A minibinder against bacterial 2-dehydropantoate 2-reductase

The starting design is a 65-residue minibinder that lies against bacterial 2-dehydropantoate 2-reductase, an enzyme of pantothenate biosynthesis. All structures and outcomes described here are predictions from a structural model, plausible but untested by experiment.

Target sequence: MAWRKLLQNAVAGLMVLTGRRAGMFAREDITALGLAYLRECLQVARAEGAALSENVPEEIIAGFHRAPADLSTSILIDRLNGRPLEWDIRNGVVQRRGRQHGIPTPLSDIIVPLLAAASDGPG

Starting binder sequence: MTNKEFIKLQIDMIIHFSFPGSDNYFSEGELESMSDKELLKAFKDMLDDNDLVLDGFDEYYEANQ

Computed backbone of the complex, before any changes:
Amino acid sequence: MAWRKLLQNAVAGLMVLTGRRAGMFAREDITALGLAYLRECLQVARAEGAALSENVPEEIIAGFHRAPADLSTSILIDRLNGRPLEWDIRNGVVQRRGRQHGIPTPLSDIIVPLLAAASDGPG
Amino acid sequence: MTNKEFIKLQIDMIIHFSFPGSDNYFSEGELESMSDKELLKAFKDMLDDNDLVLDGFDEYYEANQ
């Protein structure tokens, strides 16, 4: 499992939930939320044996800060086109593996059901 | 955005969104030595590998093949 990519895709779920692109990370409160979520994901990834440095959350967020504000992701495009979202194999993996390792995932416990609900459609 | 600015953006994003051991990992020197067409391919591959999307880029890429 490519945990570095999974972390990046997981935090991109915030773009799906807000309907905003990478420019949303210019908000300091969103950066803080993204970092907190990525640190939670990193703890799970390390328990799964990923050799990821402690700086990976900051590196990922810095990428979104340097990116064009209109940079999007495939999962946001899927939502905009009314397609099912890959929340289960992205954000859901973090939550399930955290549970398997006895690692609390309070942010995943919020984000996963929100993404799942968004995936079910508008109504 | 000028062509020079777009070249710089491509290099910056490839460096920042690539990681050691990935198929698209290049040094800055390697990226700077690429032709514009080679760099554009590396950039497209980086976007695809990272599930990233830029509006209008697919059309731009196809027009520059």
């Amino acid at each position: 499992m490519a945990w570095r990519k999974l972390l990046q895709n997981a935090v991109a779920g915030l773009m799906v939930l807000t309907g905003r692109r990478a420019g949303m990370f210019a908000r300091e409160d969103i950066t803080a939320l993204g970092l907190a979520y990525l640190r939670e994901c990193l703890q799970v990834a390390r328990a799964e044996g990923a050799a990821l440095s402690e700086n990976v959350p900051e590196e990922i967020i810095a990428g979104f800060h340097r990116a064009p504000a209109d940079l999007s992701t495939s999962i946001l495009i899927d939502r905009l086109n009314g397609r099912p979202l890959e929340w289960d194999i992205r954000n859901g993996v973090v939550q399930r593996r955290g549970r398997q390792h006895g690692i609390p995932t309070p942010l995943s416990d919020i984000i996963v059901p929100l993404l799942a609900a968004a995936s079910d459609g508008p109504g | 955005m000028t062509n020079k600015e777009f070249i710089k953006l491509q290099i910056d994003m490839i460096i920042h969104f690539s990681f050691p051991g990935s198929d698209n990992y290049f040094s800055e020197g390697e990226l700077e030595s690429m032709s514009d067409k080679e760099l554009l391919k590396a950039f497209k591959d980086m976007l695809d590998d990272n599930d990233l999307v830029l509006d209008g880029f697919d059309e731009y890429y196809e027009a520059n093949q």

The binder meets the target along two stretches. In its first helix, D12 forms a salt bridge with target R66, while L9, M13, H16 and F17 cover a surface that includes target G63, F64, P68 and L71. Just past this helix, binder F19 rests on target R4.

The second stretch begins in the third helix, where binder D49 and N50 hydrogen-bond to target K5 and Q8, respectively. In the following loop, binder D51 pairs with target K5 and R90, and binder V53 makes a backbone hydrogen bond with target S72. Binder L52 and L54 lean on target L71, and binder D55 lies near target R21 and D70.

1. H16R+N50P+D51E+D55P is predicted to leave the design a much weaker binder. The variant cannot be placed reliably on the target, so its contacts are unknown. Binder D51 originally hydrogen-bonds to target N9 and S74 besides making its salt bridges, and a longer glutamate may fit that site poorly. Proline at binder position 50 also removes the amide that bonds to target Q8. No single mutation can be blamed, and the starting design is kept.

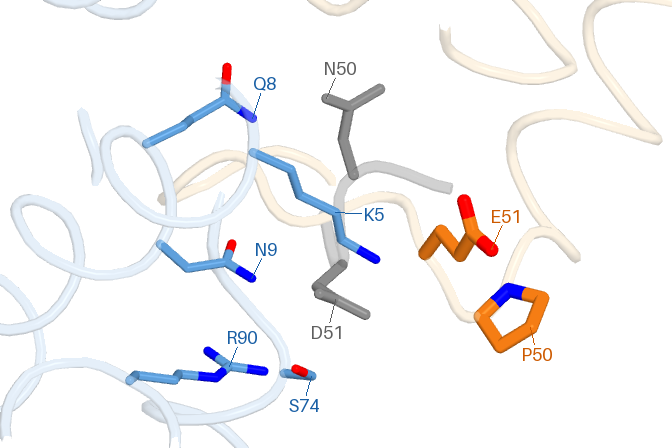
Binder D51E and N50P laid onto the earlier pose, with old side chains in gray, new ones in orange and target K5, Q8, N9, S74 and R90 in blue. Only one of the repeated predictions is pictured each time, with dashes for its possible hydrogen bonds; the discussion ignores those that don't recur across predictions.

2. If D55P alone is made, binding is expected to improve. In the binder loop, aspartate forms a salt bridge with target R21 but also sits close to the negative charge of target D70. Proline gives up the bridge and rests against D70. Relief of that repulsion, perhaps with a stiffer loop, seems to outweigh the lost pairing. This variant becomes the best design so far.

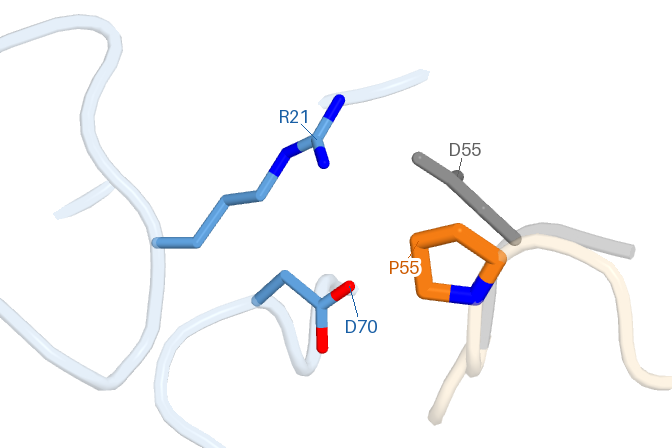
Binder D55P with target R21 and D70.

3. The model estimates that L9R+F19Y does not appreciably change binding. Binder R9, in the first helix, lies on target P68 as leucine does, and binder Y19 keeps the loop's contact with target R4. The hydrocarbon stem of arginine and the ring of tyrosine plausibly stand in for the groups they replace. The pair is not carried forward.

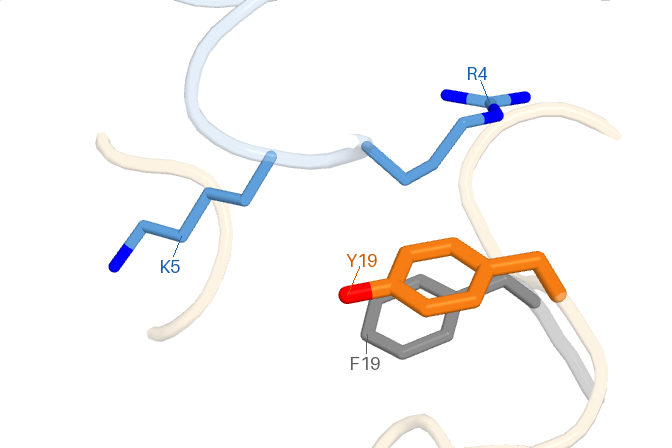
Binder F19Y with target R4 and K5.

4. K4E+N24T leaves the design a stronger binder in the prediction. Neither binder position 4, in the first helix, nor position 24, in a loop, touches the target steadily before or after, so the contacts do not explain the gain. An effect on the binder's fold or overall charge is possible. Both mutations join D55P in the best design so far.

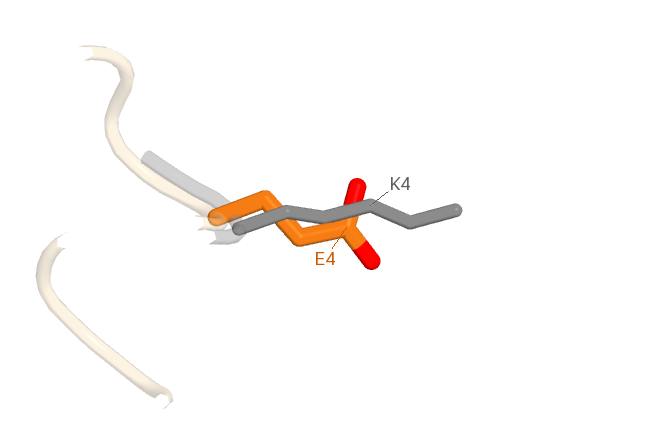
Binder K4E, with no target residue near enough to draw.

5. With D12N+M13I+H16Q+F19N, predicted binding is severely compromised. Neutral N12 on the binder loses the salt bridge to target R66, and binder I13 keeps target P68 but no longer reaches L71. Binder Q16 still touches target R66, though without the hydrogen bond that histidine makes in the best design so far, and binder N19 stays on target R4. The first helix probably suffers from losing polar and nonpolar contacts together, and the variant is dropped.

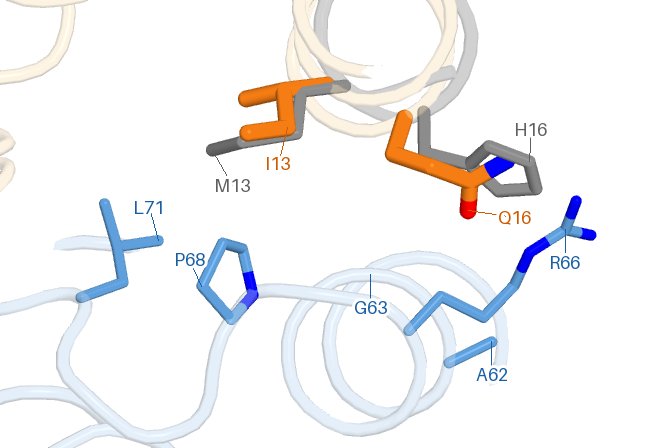
Binder H16Q and M13I with target A62, G63, R66, P68 and L71.

6. The model estimates that I11L+M13F greatly diminishes binding. Binder position 11 has no lasting target contact with either residue. Binder F13 retains methionine's contacts with target P68 and L71 and adds A67, so lost contact is not the explanation. A rigid ring may sit less comfortably than a flexible chain, or I11L may disturb the binder's own packing. Neither mutation is kept.

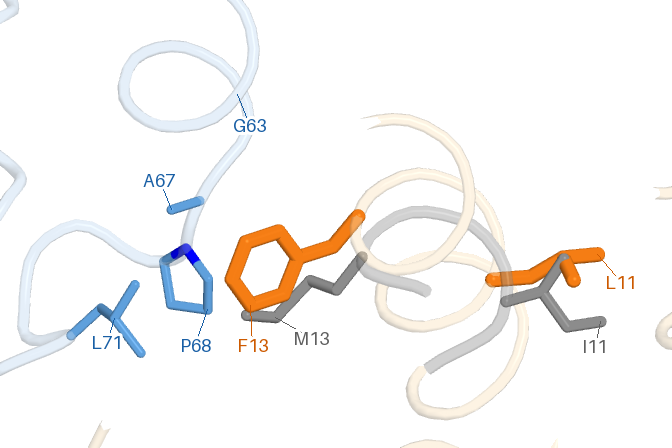
Binder M13F and I11L with target G63, A67, P68 and L71.

7. D23S is computed to leave the design about as good a binder as before. This binder loop position makes no steady contact with the target as aspartate or serine, which fits the small consequence of removing its charge. The best design so far retains D23.

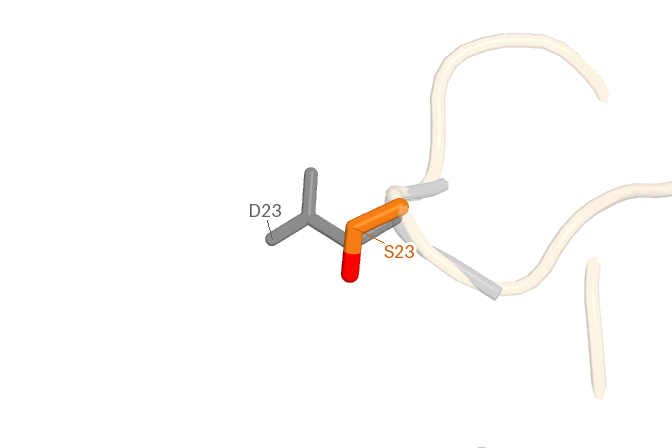
Binder D23S, with no target residue close enough to show.

8. If M13E+H16Y+F17R+P55D is made, binding is expected to fall sharply. Binder F17 spreads over target Q8, G63, F64, A67 and L71, and arginine exchanges that packing for hydrogen bonds to Q8 and the G63 backbone. Binder E13 touches target A67 in place of P68 and L71, binder Y16 lacks the hydrogen bond to target R66, and binder D55 again lies by target R21 and D70. Placing charges on a largely nonpolar patch is a likely cost, although its share cannot be separated. The variant is set aside.

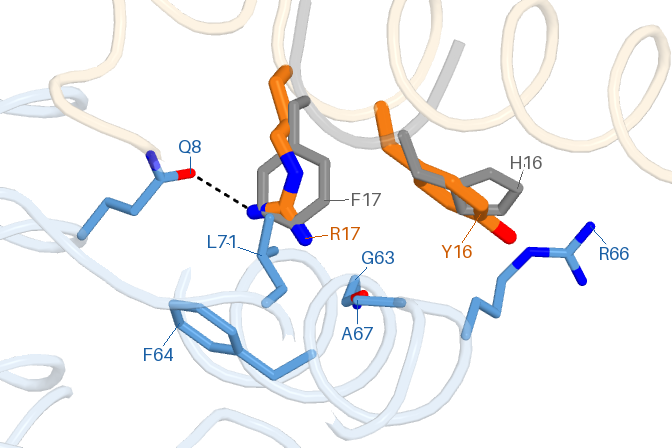
Binder F17R and H16Y with target Q8, G63, F64, R66, A67 and L71.

9. By the model's estimate, V53T greatly weakens binding. Threonine preserves the binder loop's backbone hydrogen bond to target S72, but valine's packing against target S72 and I77 disappears. The two side chains have nearly the same shape, with a hydroxyl replacing a methyl, so the result suggests that this site needs nonpolar surface as well as the backbone pairing. Valine stays.

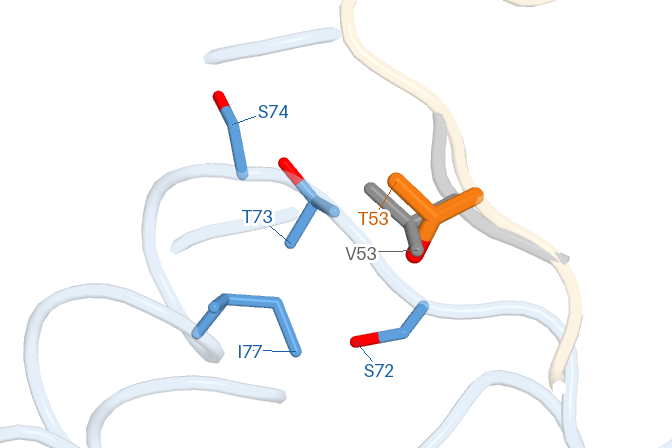
Binder V53T with target S72, T73, S74 and I77.

10. F17R+P55D leaves a far weaker binder in the model. Of the broad target patch under binder F17, arginine touches only G63. Binder D55 regains its salt bridge to target R21 along with its unfavorable nearness to target D70. Reversing the helpful proline mutation probably accounts for part of the loss, and removing the aromatic ring plausibly adds to it. Neither mutation is adopted.

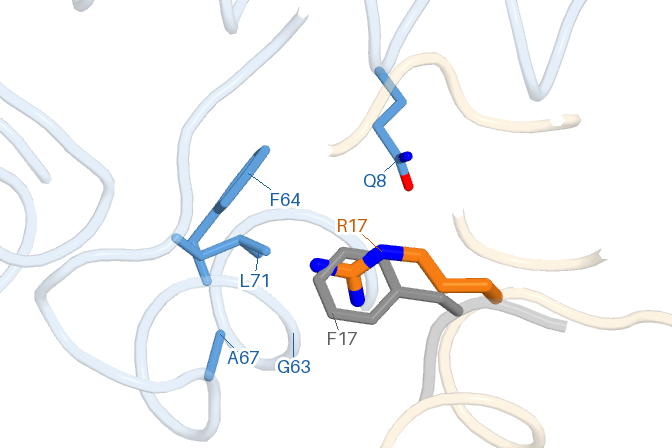
Binder F17R with target Q8, G63, F64, A67 and L71.

11. If M13L is made, binding is expected to weaken. From the binder's first helix, methionine reaches target P68 and L71, whereas leucine touches target A67 instead. Both residues are nonpolar, so the difference probably lies in shape, with the long, unbranched methionine better suited to the site. The best design so far keeps M13.

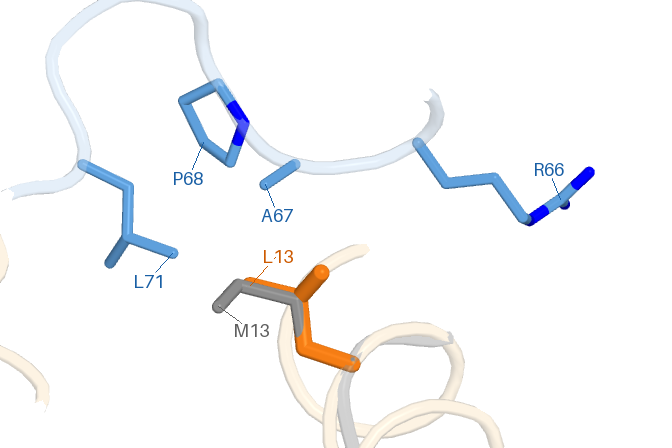
Binder M13L with target R66, A67, P68 and L71.

12. The model estimates that N50L+D51W sharply reduces binding. No dependable bound arrangement emerges, so only the old contacts can guide interpretation. Leucine cannot reproduce the side-chain hydrogen bond from binder N50 to target Q8, and bulky, neutral tryptophan cannot replace the salt bridges from binder D51 to target K5 and R90. As in variant 1, this polar site appears to tolerate change poorly. The variant is discarded.

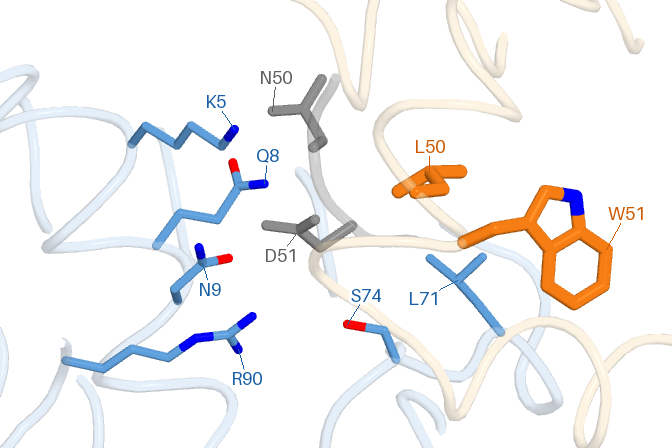
Binder D51W and N50L laid onto the earlier pose, with target K5, Q8, N9, L71, S74 and R90.

13. D49Q+V53S is predicted to leave a much weaker binder. Binder Q49 retains the hydrogen bond to target K5, which runs through the binder's backbone. Binder S53 likewise keeps its backbone bond to target S72, but loses the packing on target S72 and I77. The resemblance to V53T makes the serine the likelier cause, although D49Q is not tested alone. Neither is carried forward.

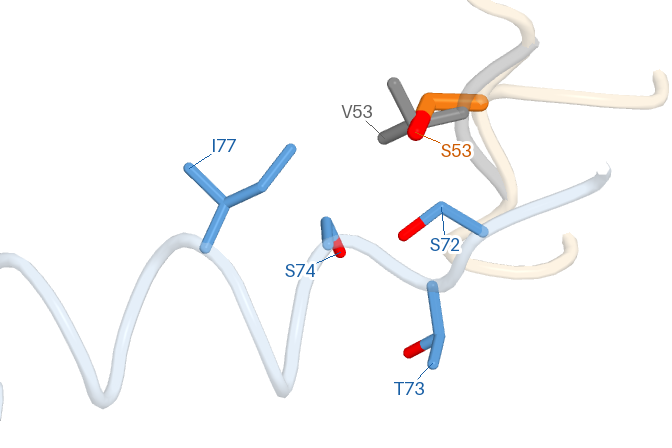
Binder V53S with target S72, T73, S74 and I77.

14. If L9V+F19A+V53L+P55I is made, modelled binding is badly compromised. Binder V9 still meets target P68, but binder A19 only grazes target R4. Binder L53 lies along target S72, T73 and S74 and misses I77, while binder I55 touches target R21 and D70. Binder M13 also shifts from target P68 to A67. The missing ring at position 19 and the altered fit at position 53 are both plausible causes. The best design so far is unchanged.

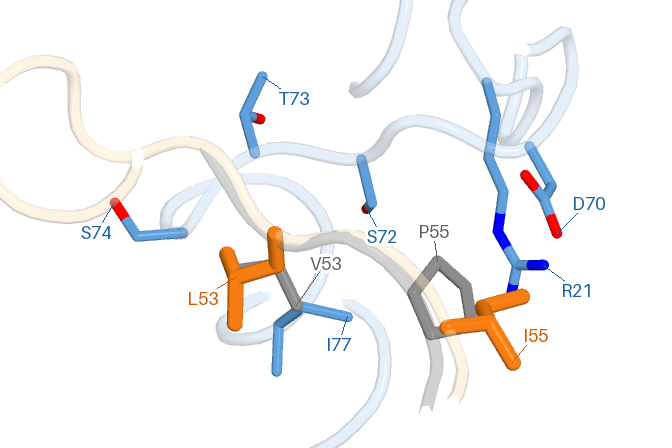
Binder V53L and P55I with target R21, D70, S72, T73, S74 and I77.

15. The model estimates that K8A+F19Y+D23S+S33A boosts binding. Binder Y19 rests on target R4 as phenylalanine does, and binder positions 8, 23 and 33 have no steady target contact before or after. The contacts therefore offer no explanation, and F19Y and D23S have each appeared in a variant with little effect. The alanines may stabilize the binder's first and second helices, but no variant isolates them. All four mutations enter the best design so far.

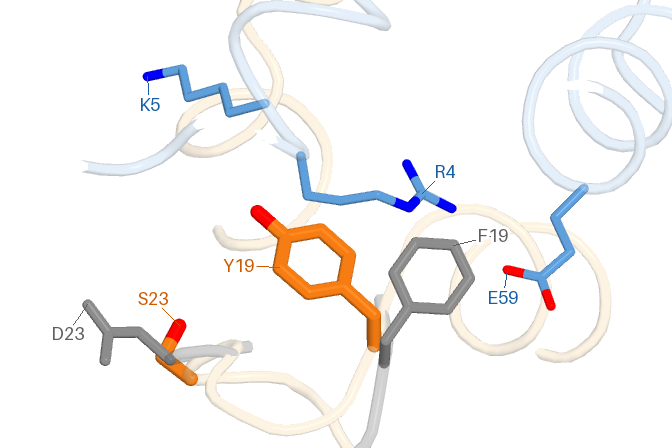
Binder F19Y and D23S with target R4, K5 and E59.

16. D12H leaves the design a far weaker binder by prediction. Histidine, in the binder's first helix, hydrogen-bonds to target R66 and lies against it, but aspartate's salt bridge is gone. Elsewhere, binder D51 loses its salt bridge to target K5. A mostly neutral side chain seems a poor substitute for a negative charge opposite this arginine, and D12 is retained.

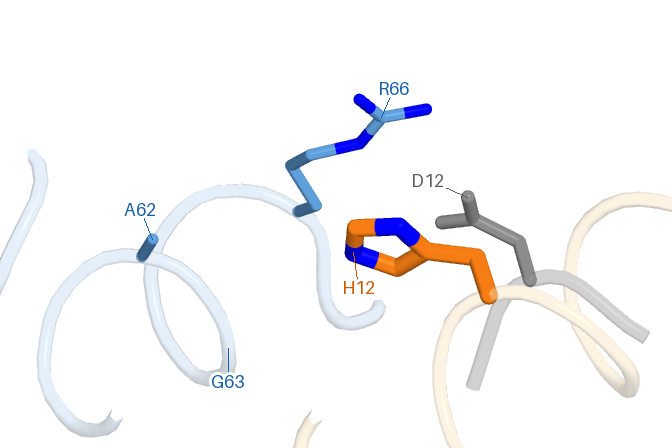
Binder D12H with target A62, G63 and R66.

17. If D12W is made, binding is expected to suffer, though less than with histidine. Tryptophan also forfeits the salt bridge but covers target G63 and R66, which may partly compensate. Nearby, binder H16 leaves target R66 for a hydrogen bond to the backbone of target E59, and binder M13 loses target P68. The mutation is not kept.

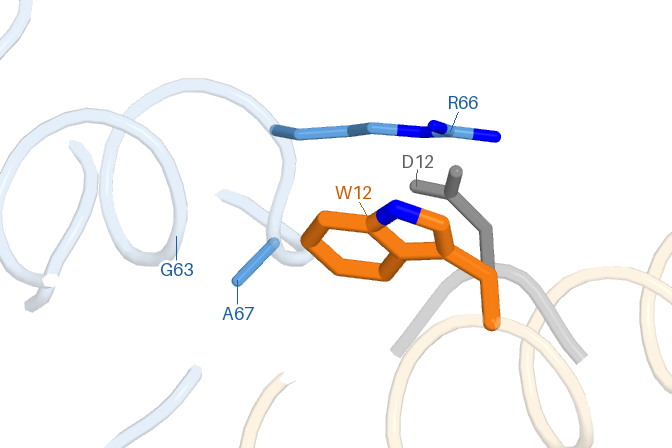
Binder D12W with target G63, R66 and A67.

The best design overall is variant 15, which carries K4E+K8A+F19Y+D23S+N24T+S33A+D55P and is predicted to bind far better than the starting design, with a confidently modelled interface.

Final binder sequence: MTNEEFIALQIDMIIHFSYPGSSTYFSEGELEAMSDKELLKAFKDMLDDNDLVLPGFDEYYEANQ

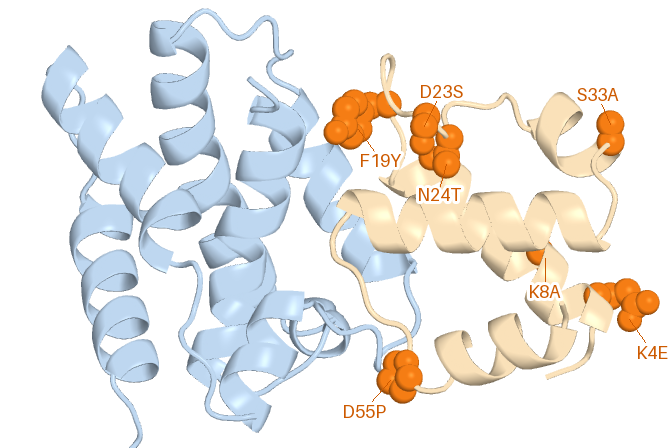
The final complex, with the target in pale blue, the binder in pale orange and side chains that differ from the start as orange spheres.

Against this target, the predictions favor closely fitted nonpolar contacts flanked by acidic anchors. On the binder's first helix, that means aspartate at position 12 for target R66, flexible methionine at 13 for target P68 and L71, and phenylalanine at 17 for the patch around target F64. Binder H16 adds a hydrogen bond to target R66, and either phenylalanine or tyrosine at 19 suits target R4. In the second stretch, they favor asparagine at 50 for target Q8, aspartate at 51 for target K5 and R90, valine at 53 for target S72 and I77, and proline at 55 beside target D70. The preferences at binder positions 12, 13, 53 and 55 rest on single mutations, while the others are inferred from combinations.

The predictions also leave room for gains from changes away from the interface. They disfavor removing the acidic anchors, putting charges on the nonpolar patch, branched or aromatic residues at binder position 13, polar residues at 53, and a return to aspartate beside target D70.